A protein surface built from helices poses a mixed chemical problem: a partner must cover its nonpolar side chains while accommodating the polar and charged groups between them. Here that surface belongs to subunit IIA of a PTS lactose/cellobiose transporter from Peptostreptococcaceae, and the partner is a helical minibinder of 70 residues.

Target sequence: MSKAKELIIESKNTIQNAHKYQTELIQNEAMGNKTEMSVILVHSQDHLMDAINFQQLAEEFIDVYERLEKIESKLY

Starting binder: SPTEEKLYNAIQASFIAEVKVYAAAAALVDEELGELAEEVVEEMERIAEEEDDEEEILRKMMELLSKLGF

Modelled complex:
Amino acid sequence: MSKAKELIIESKNTIQNAHKYQTELIQNEAMGNKTEMSVILVHSQDHLMDAINFQQLAEEFIDVYERLEKIESKLY
Amino acid sequence: SPTEEKLYNAIQASFIAEVKVYAAAAALVDEELGELAEEVVEEMERIAEEEDDEEEILRKMMELLSKLGF
């Protein structure tokens, strides 16, 4: 359980970094420095969106499992 | 170039982020799968630090993603 929490914290930081880099590309385009679009860039954005959504679900699953462990420990 | 560097950073960080989330979720339900996913993350981070050829880094990361079924 503590390992999963540690990995969730690390994943949030990695998502923030990836989002920062994607935002910088958008800001550069707004300043006139367009990035050439590529299939691999689009594919990486798909992975980032999946990571964002999955990370939110994983946090909720951790909360549920922690509550179950506490309830079960009180029953025995 | 600075613009190309930002592009490669965005792509690399996005790939790493998904596997880290996958490893976190896997660690909850399947210890072996969680350990496998962590090994993949460590290898991706190693490649990003050790390789200088950005296109080769991406190629190797795509291979690692496919090992997990991505």
């Amino acid at each position: 359980m503590s390992k999963a929490k540690e990995l969730i914290i690390e994943s949030k930081n990695t998502i923030q970094n990836a989002h920062k880099y994607q935002t910088e590309l958008i800001q550069n385009e707004a300043m006139g420095n367009k990035t050439e679009m590529s299939v691999i860039l689009v594919h990486s954005q798909d992975h980032l969106m999946d990571a964002i959504n999955f990370q939110q679900l994983a946090e909720e699953f951790i909360d549920v499992y922690e509550r179950l462990e506490k309830i079960e420990s009180k029953l025995y | 170039s600075p613009t190309e560097e930002k592009l490669y950073n965005a792509i690399q960080a996005s790939f790493i982020a998904e596997v880290k989330v996958y490893a976190a979720a896997a660690a909850l339900v399947d210890e072996e799968l969680g350990e496998l996913a962590e090994e993949v993350v460590e290898e991706m981070e190693r490649i990003a630090e050790e390789e200088d050829d950005e296109e080769e880094i991406l190629r190797k990361m795509m291979e690692l993603l496919s090992k997990l079924g991505f």

All structures and changes in binding described here are computed predictions, not observations. Mutations are always in the binder, and each mutant is compared with its parent, the best design so far.

With A to L at position 13, the mutant is predicted to associate more readily than the parent. Alanine touches target A18 and Y21; leucine keeps both and extends to T14 and N17, presumably burying more of that helix. The mutation is kept.

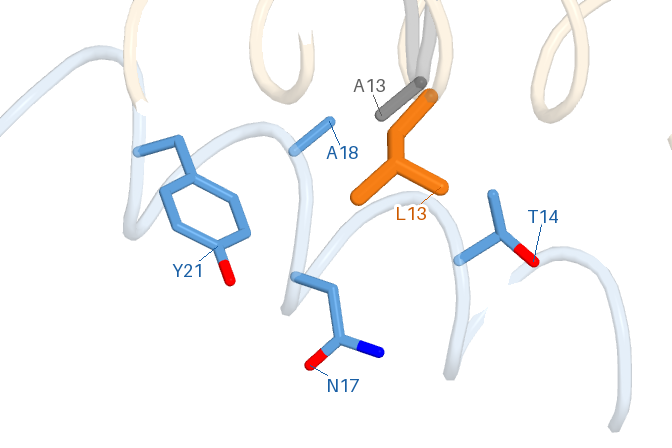
A to L at position 13 beside target T14, N17, A18 and Y21, with the old side chain gray, the new orange and target residues blue. Each close-up shows one of several predicted models, with close polar atoms joined by dashes; the discussion ignores those that don't recur across predictions.

E to K at position 18 is expected to improve binding. Glutamate lies close to the like charge of target D50. Lysine forms a salt bridge there and retains the hydrogen bond to target H47, apparently turning repulsion into attraction. This mutant becomes the parent.

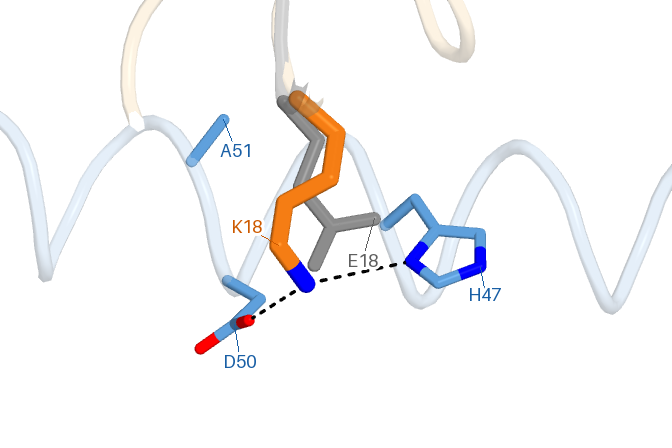
E to K at position 18, with target H47, D50 and A51.

For A to M at position 23, predicted binding deteriorates sharply. Either residue only grazes target L7, and although binder M62 loses target H43, the contacts do not explain so large a penalty. Alanine stays.

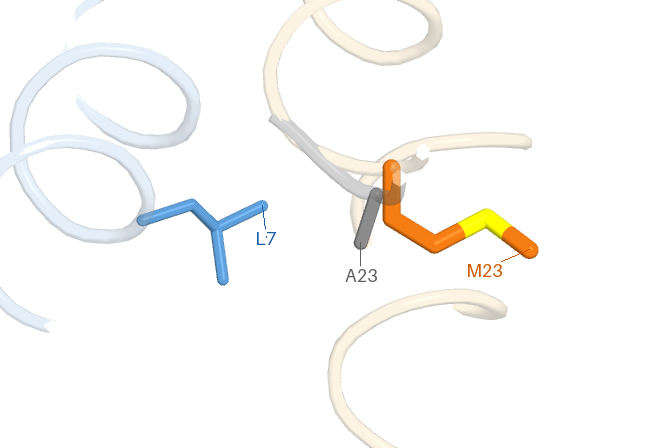
A to M at position 23, near target L7.

A mutant combining N to Q at position 9 with I to F at position 11 is predicted to associate far less readily. Binder N9 hydrogen-bonds to target Y21, while I11 nestles against target I40, L41 and S44. The mutant cannot be placed reliably, so crowding by the ring is only a guess. Neither mutation is kept.

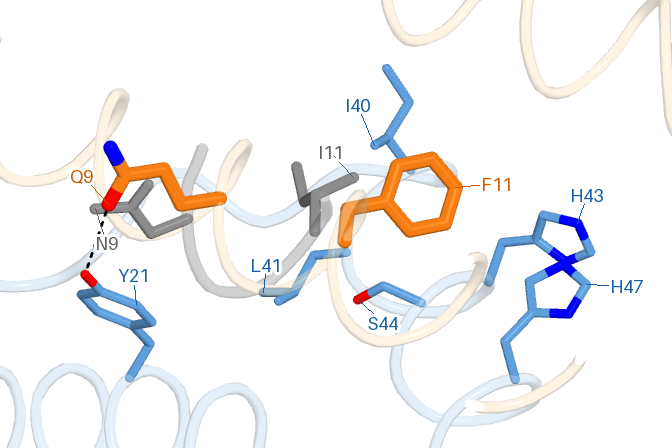
N to Q at position 9 and I to F at position 11, with target Y21, I40, L41 and S44.

L to F at position 13 is expected to impair binding. The ring retains target N17, A18 and Y21 but gives up T14, and binder K6 loses its salt bridge to target E24. Leucine, seemingly the better shape, remains.

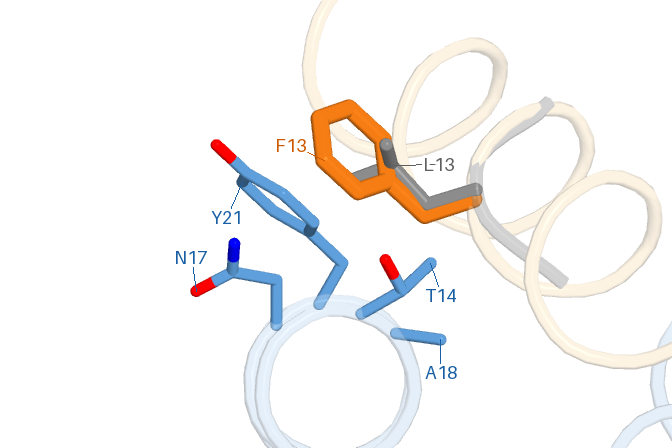
L to F at position 13, with target T14, N17, A18 and Y21.

For A to V at position 10 with L to A at position 58, predicted binding is essentially unchanged. Valine adds target S44 and L48 to the existing Y21 contact, while shortening residue 58 releases target I40. Gain and loss may cancel, and the parent is retained.

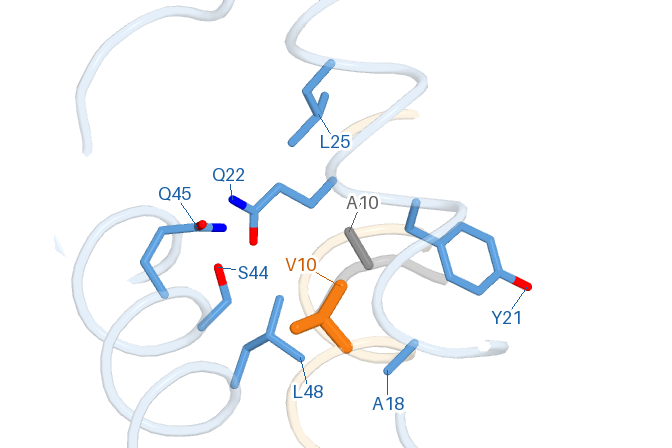
A to V at position 10, with target Y21, S44 and L48.

Combining I to R at position 11, V to A at position 29 and L to I at position 58 gives a mutant predicted to associate much less readily. In the parent, I11 and L58 both meet target I40, and V29 brushes target Y65. A charge beside target I40 and L41 could be costly, but no dependable structure emerges and no mutation is isolated. All are dropped.

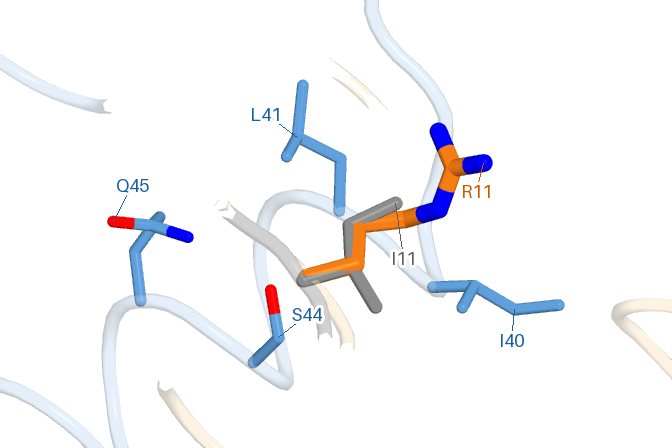
I to R at position 11, with target I40, L41, S44 and Q45.

F to L at position 15 is expected to impair binding severely. Phenylalanine spans target I40, H43, S44 and H47, whereas leucine reaches only H47. This patch appears to need the broad ring, which stays.

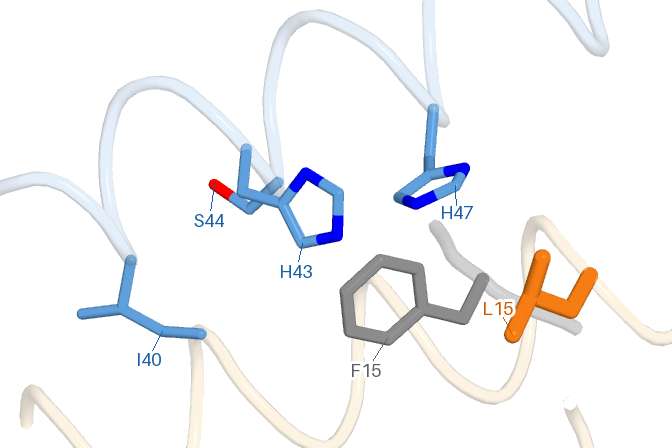
F to L at position 15, with target I40, H43, S44 and H47.

For S to T at position 14, modelled binding deteriorates greatly. Serine sits against target S44 and L48 and hydrogen-bonds to Q45. There may be no room for an extra methyl group, although the mutant's placement is too uncertain to show this. Serine is retained.

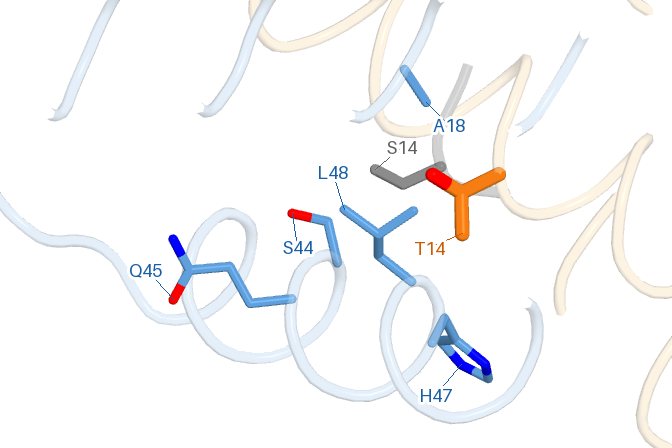
S to T at position 14, with target S44, Q45 and L48.

With N to K at position 9 and A to L at position 24, the mutant is predicted to associate more readily. Lysine rests on target Y21 without asparagine's hydrogen bond. Leucine keeps alanine's contacts with target L7 and I8 and adds A4, F54 and A58. Filling this nonpolar space is a plausible cause, though the effects are not separated. Both mutations carry forward.

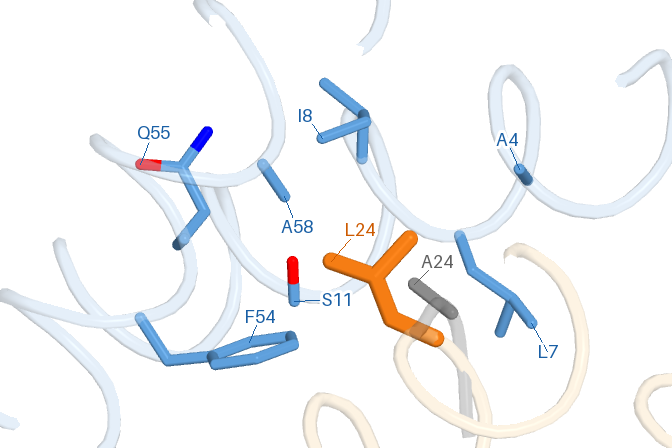
A to L at position 24, with target A4, L7, I8, F54 and A58.

A to S at position 27 is expected to impair binding greatly. Alanine lies against target K3 and A4; serine merely skims target L7, and binder L24 and L28 both lose target F54. A hydroxyl may unsettle this close packing, and alanine stays.

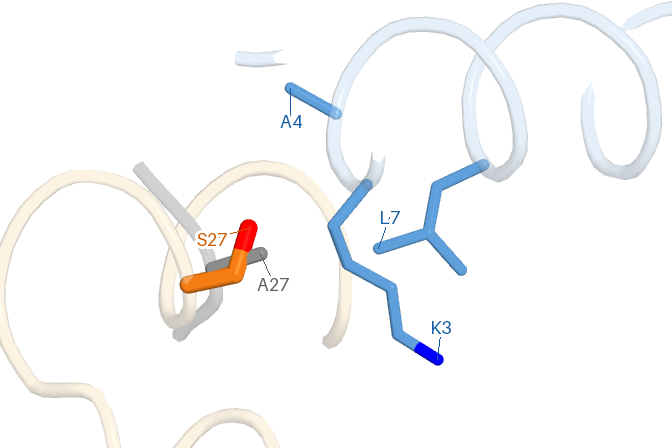
A to S at position 27, with target K3, A4 and L7.

For K to R at position 20, predicted binding deteriorates. Arginine preserves the hydrogen bond to target T14 and even adds a salt bridge to E10. However, binder A23 loses target L7, and binder E31 loses its hydrogen bond to the target K3 backbone. These losses may outweigh the new ion pair. Lysine remains.

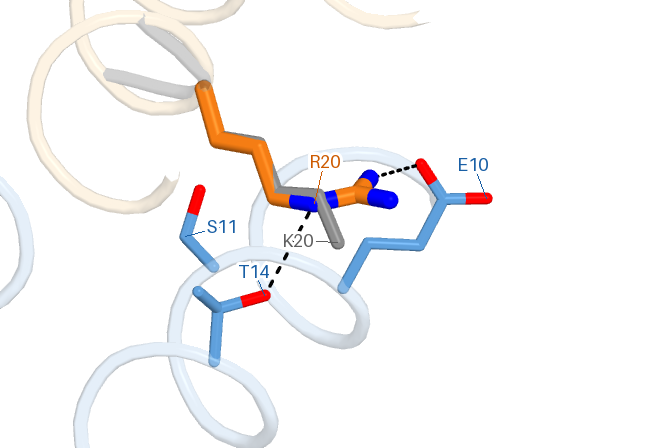
K to R at position 20, with target E10, S11 and T14.

The mutant with L to Y at position 7 and K to V at position 9 is predicted to associate far less readily. Tyrosine keeps target T35 and L41 and gains a hydrogen bond to S38, while valine still meets target Y21. These local contacts do not explain the result, though distant ones with target K3, L7 and E10 are lost. The parent stands.

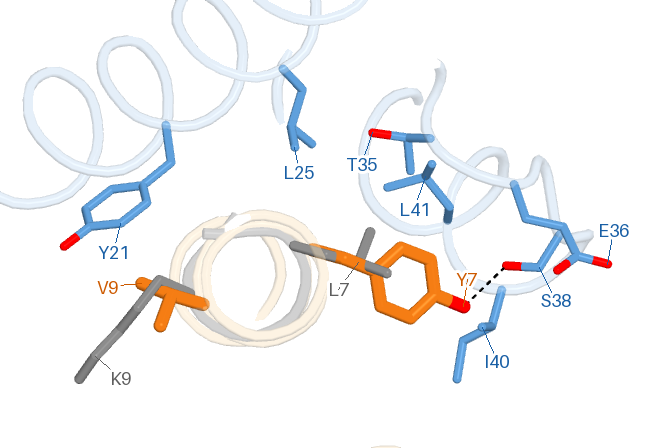
L to Y at position 7 and K to V at position 9, with target Y21, T35, S38 and L41.

E to L at position 31 is expected to impair binding severely. Glutamate hydrogen-bonds to the backbone of target M1 and K3, perhaps anchoring this end of the interface. Leucine's side chain cannot do so and finds no lasting contact. Glutamate is kept.

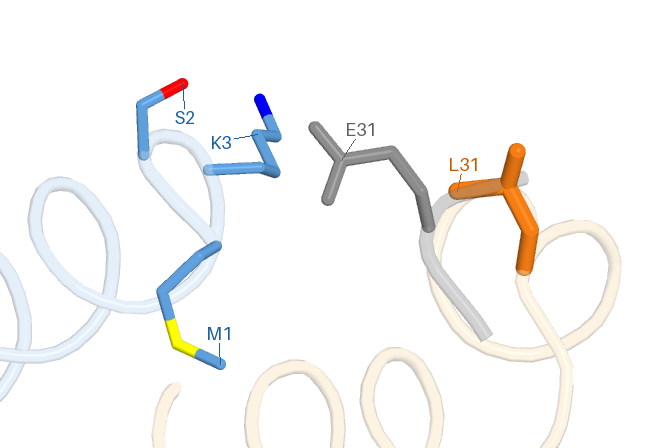
E to L at position 31, with target M1, S2 and K3.

For T to N at position 3, A to M at position 10 and V to I at position 40 together, predicted binding improves. Where threonine hardly reaches the target, asparagine contacts L25 and hydrogen-bonds to N28 and the N33 backbone. Methionine extends beyond target Y21 to Q22, L25 and Q45. Binder residue 40 makes no stable contact in either form, so the other mutations are likelier contributors. All three enter the parent.

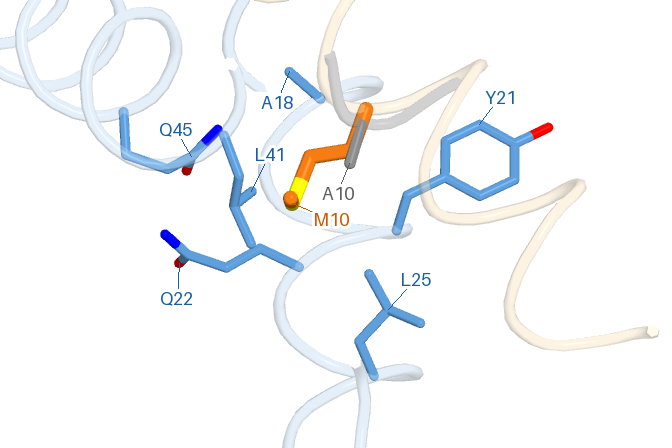
A to M at position 10, with target Y21, Q22, L25 and Q45.

With K to Y at position 18 and A to S at position 27, the mutant is predicted to associate much less readily. Tyrosine touches target H47 and D50 but forfeits the salt bridge, and serine leaves target K3 and A4. Since that serine is very damaging alone, tyrosine's share is unknown. Both are discarded.

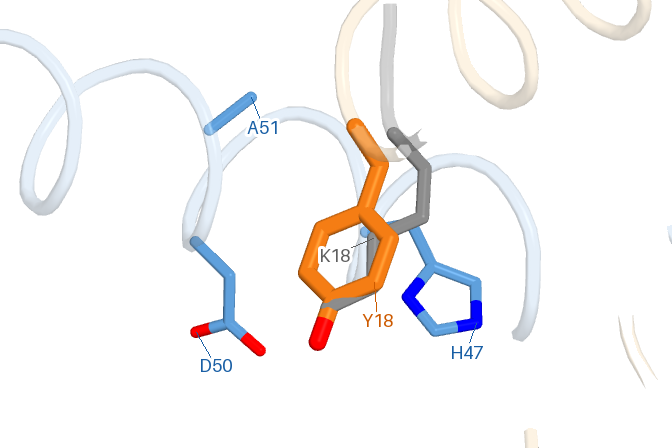
K to Y at position 18, with target H47, D50 and A51.

Together, K to D at position 6, K to R at position 20 and L to A at position 28 are expected to impair binding greatly. Aspartate replaces a salt bridge to target E24 with a like-charge pairing, and alanine abandons target A4, F54, F61 and I62. Arginine again pairs with target E10 but is unfavorable alone. Each may contribute, and none is kept.

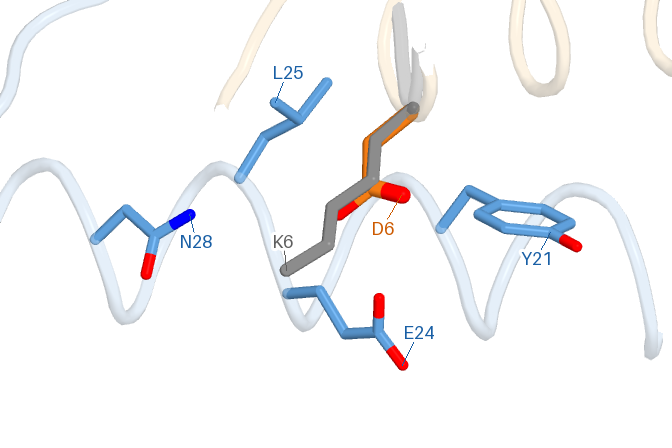
K to D at position 6, with target Y21, E24 and L25.

For N to L at position 3, modelled binding deteriorates sharply. The hydrogen bonds to target N28 and N33 vanish, leucine meets target T35 instead of L25, and the binder shifts. Asparagine appears to hold the helix in register, and it stays.

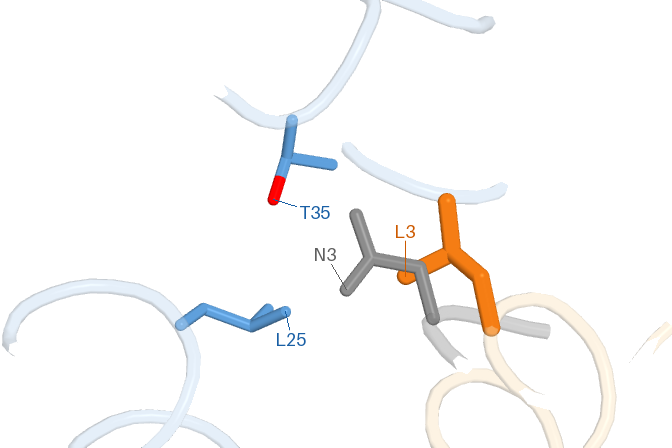
N to L at position 3, with the parent laid onto the new pose, near target L25 and T35.

The best design therefore carries N3, K9, M10, L13, K18, L24 and I40, and is predicted to bind far better than the starting binder.

Final sequence: SPNEEKLYKMIQLSFIAKVKVYALAAALVDEELGELAEEIVEEMERIAEEEDDEEEILRKMMELLSKLGF

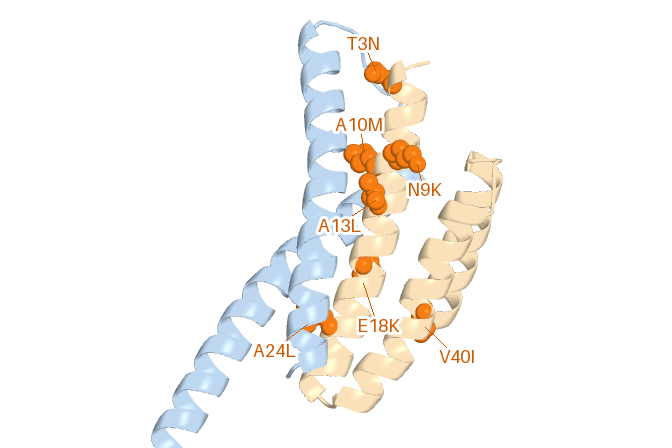
The final complex, with the target pale blue, the binder pale orange and side chains that differ from the start as orange spheres.

The predictions favor a binder whose first helix presents a closely fitted nonpolar face. Leucine suits position 13, along target T14 to Y21, and positions 24 and 28, around target A4 and F54. Binder M10 and I11 extend this face, and F15 supplies a broad ring against target H43 and H47. Other positions are best left small: serine at 14 and alanine at 23 and 27.

Around that face, the favored polar residues have definite partners. Binder K6 and K18 pair with target E24 and D50, binder K20 hydrogen-bonds to target T14, and binder N3 and E31 form hydrogen bonds at opposite ends of the site. The predictions argue against facing the target's carboxylates with acids, replacing those end residues with leucine, or adding bulk or polarity at the small positions. A new local contact is no guarantee of a better design when others are lost along the helix.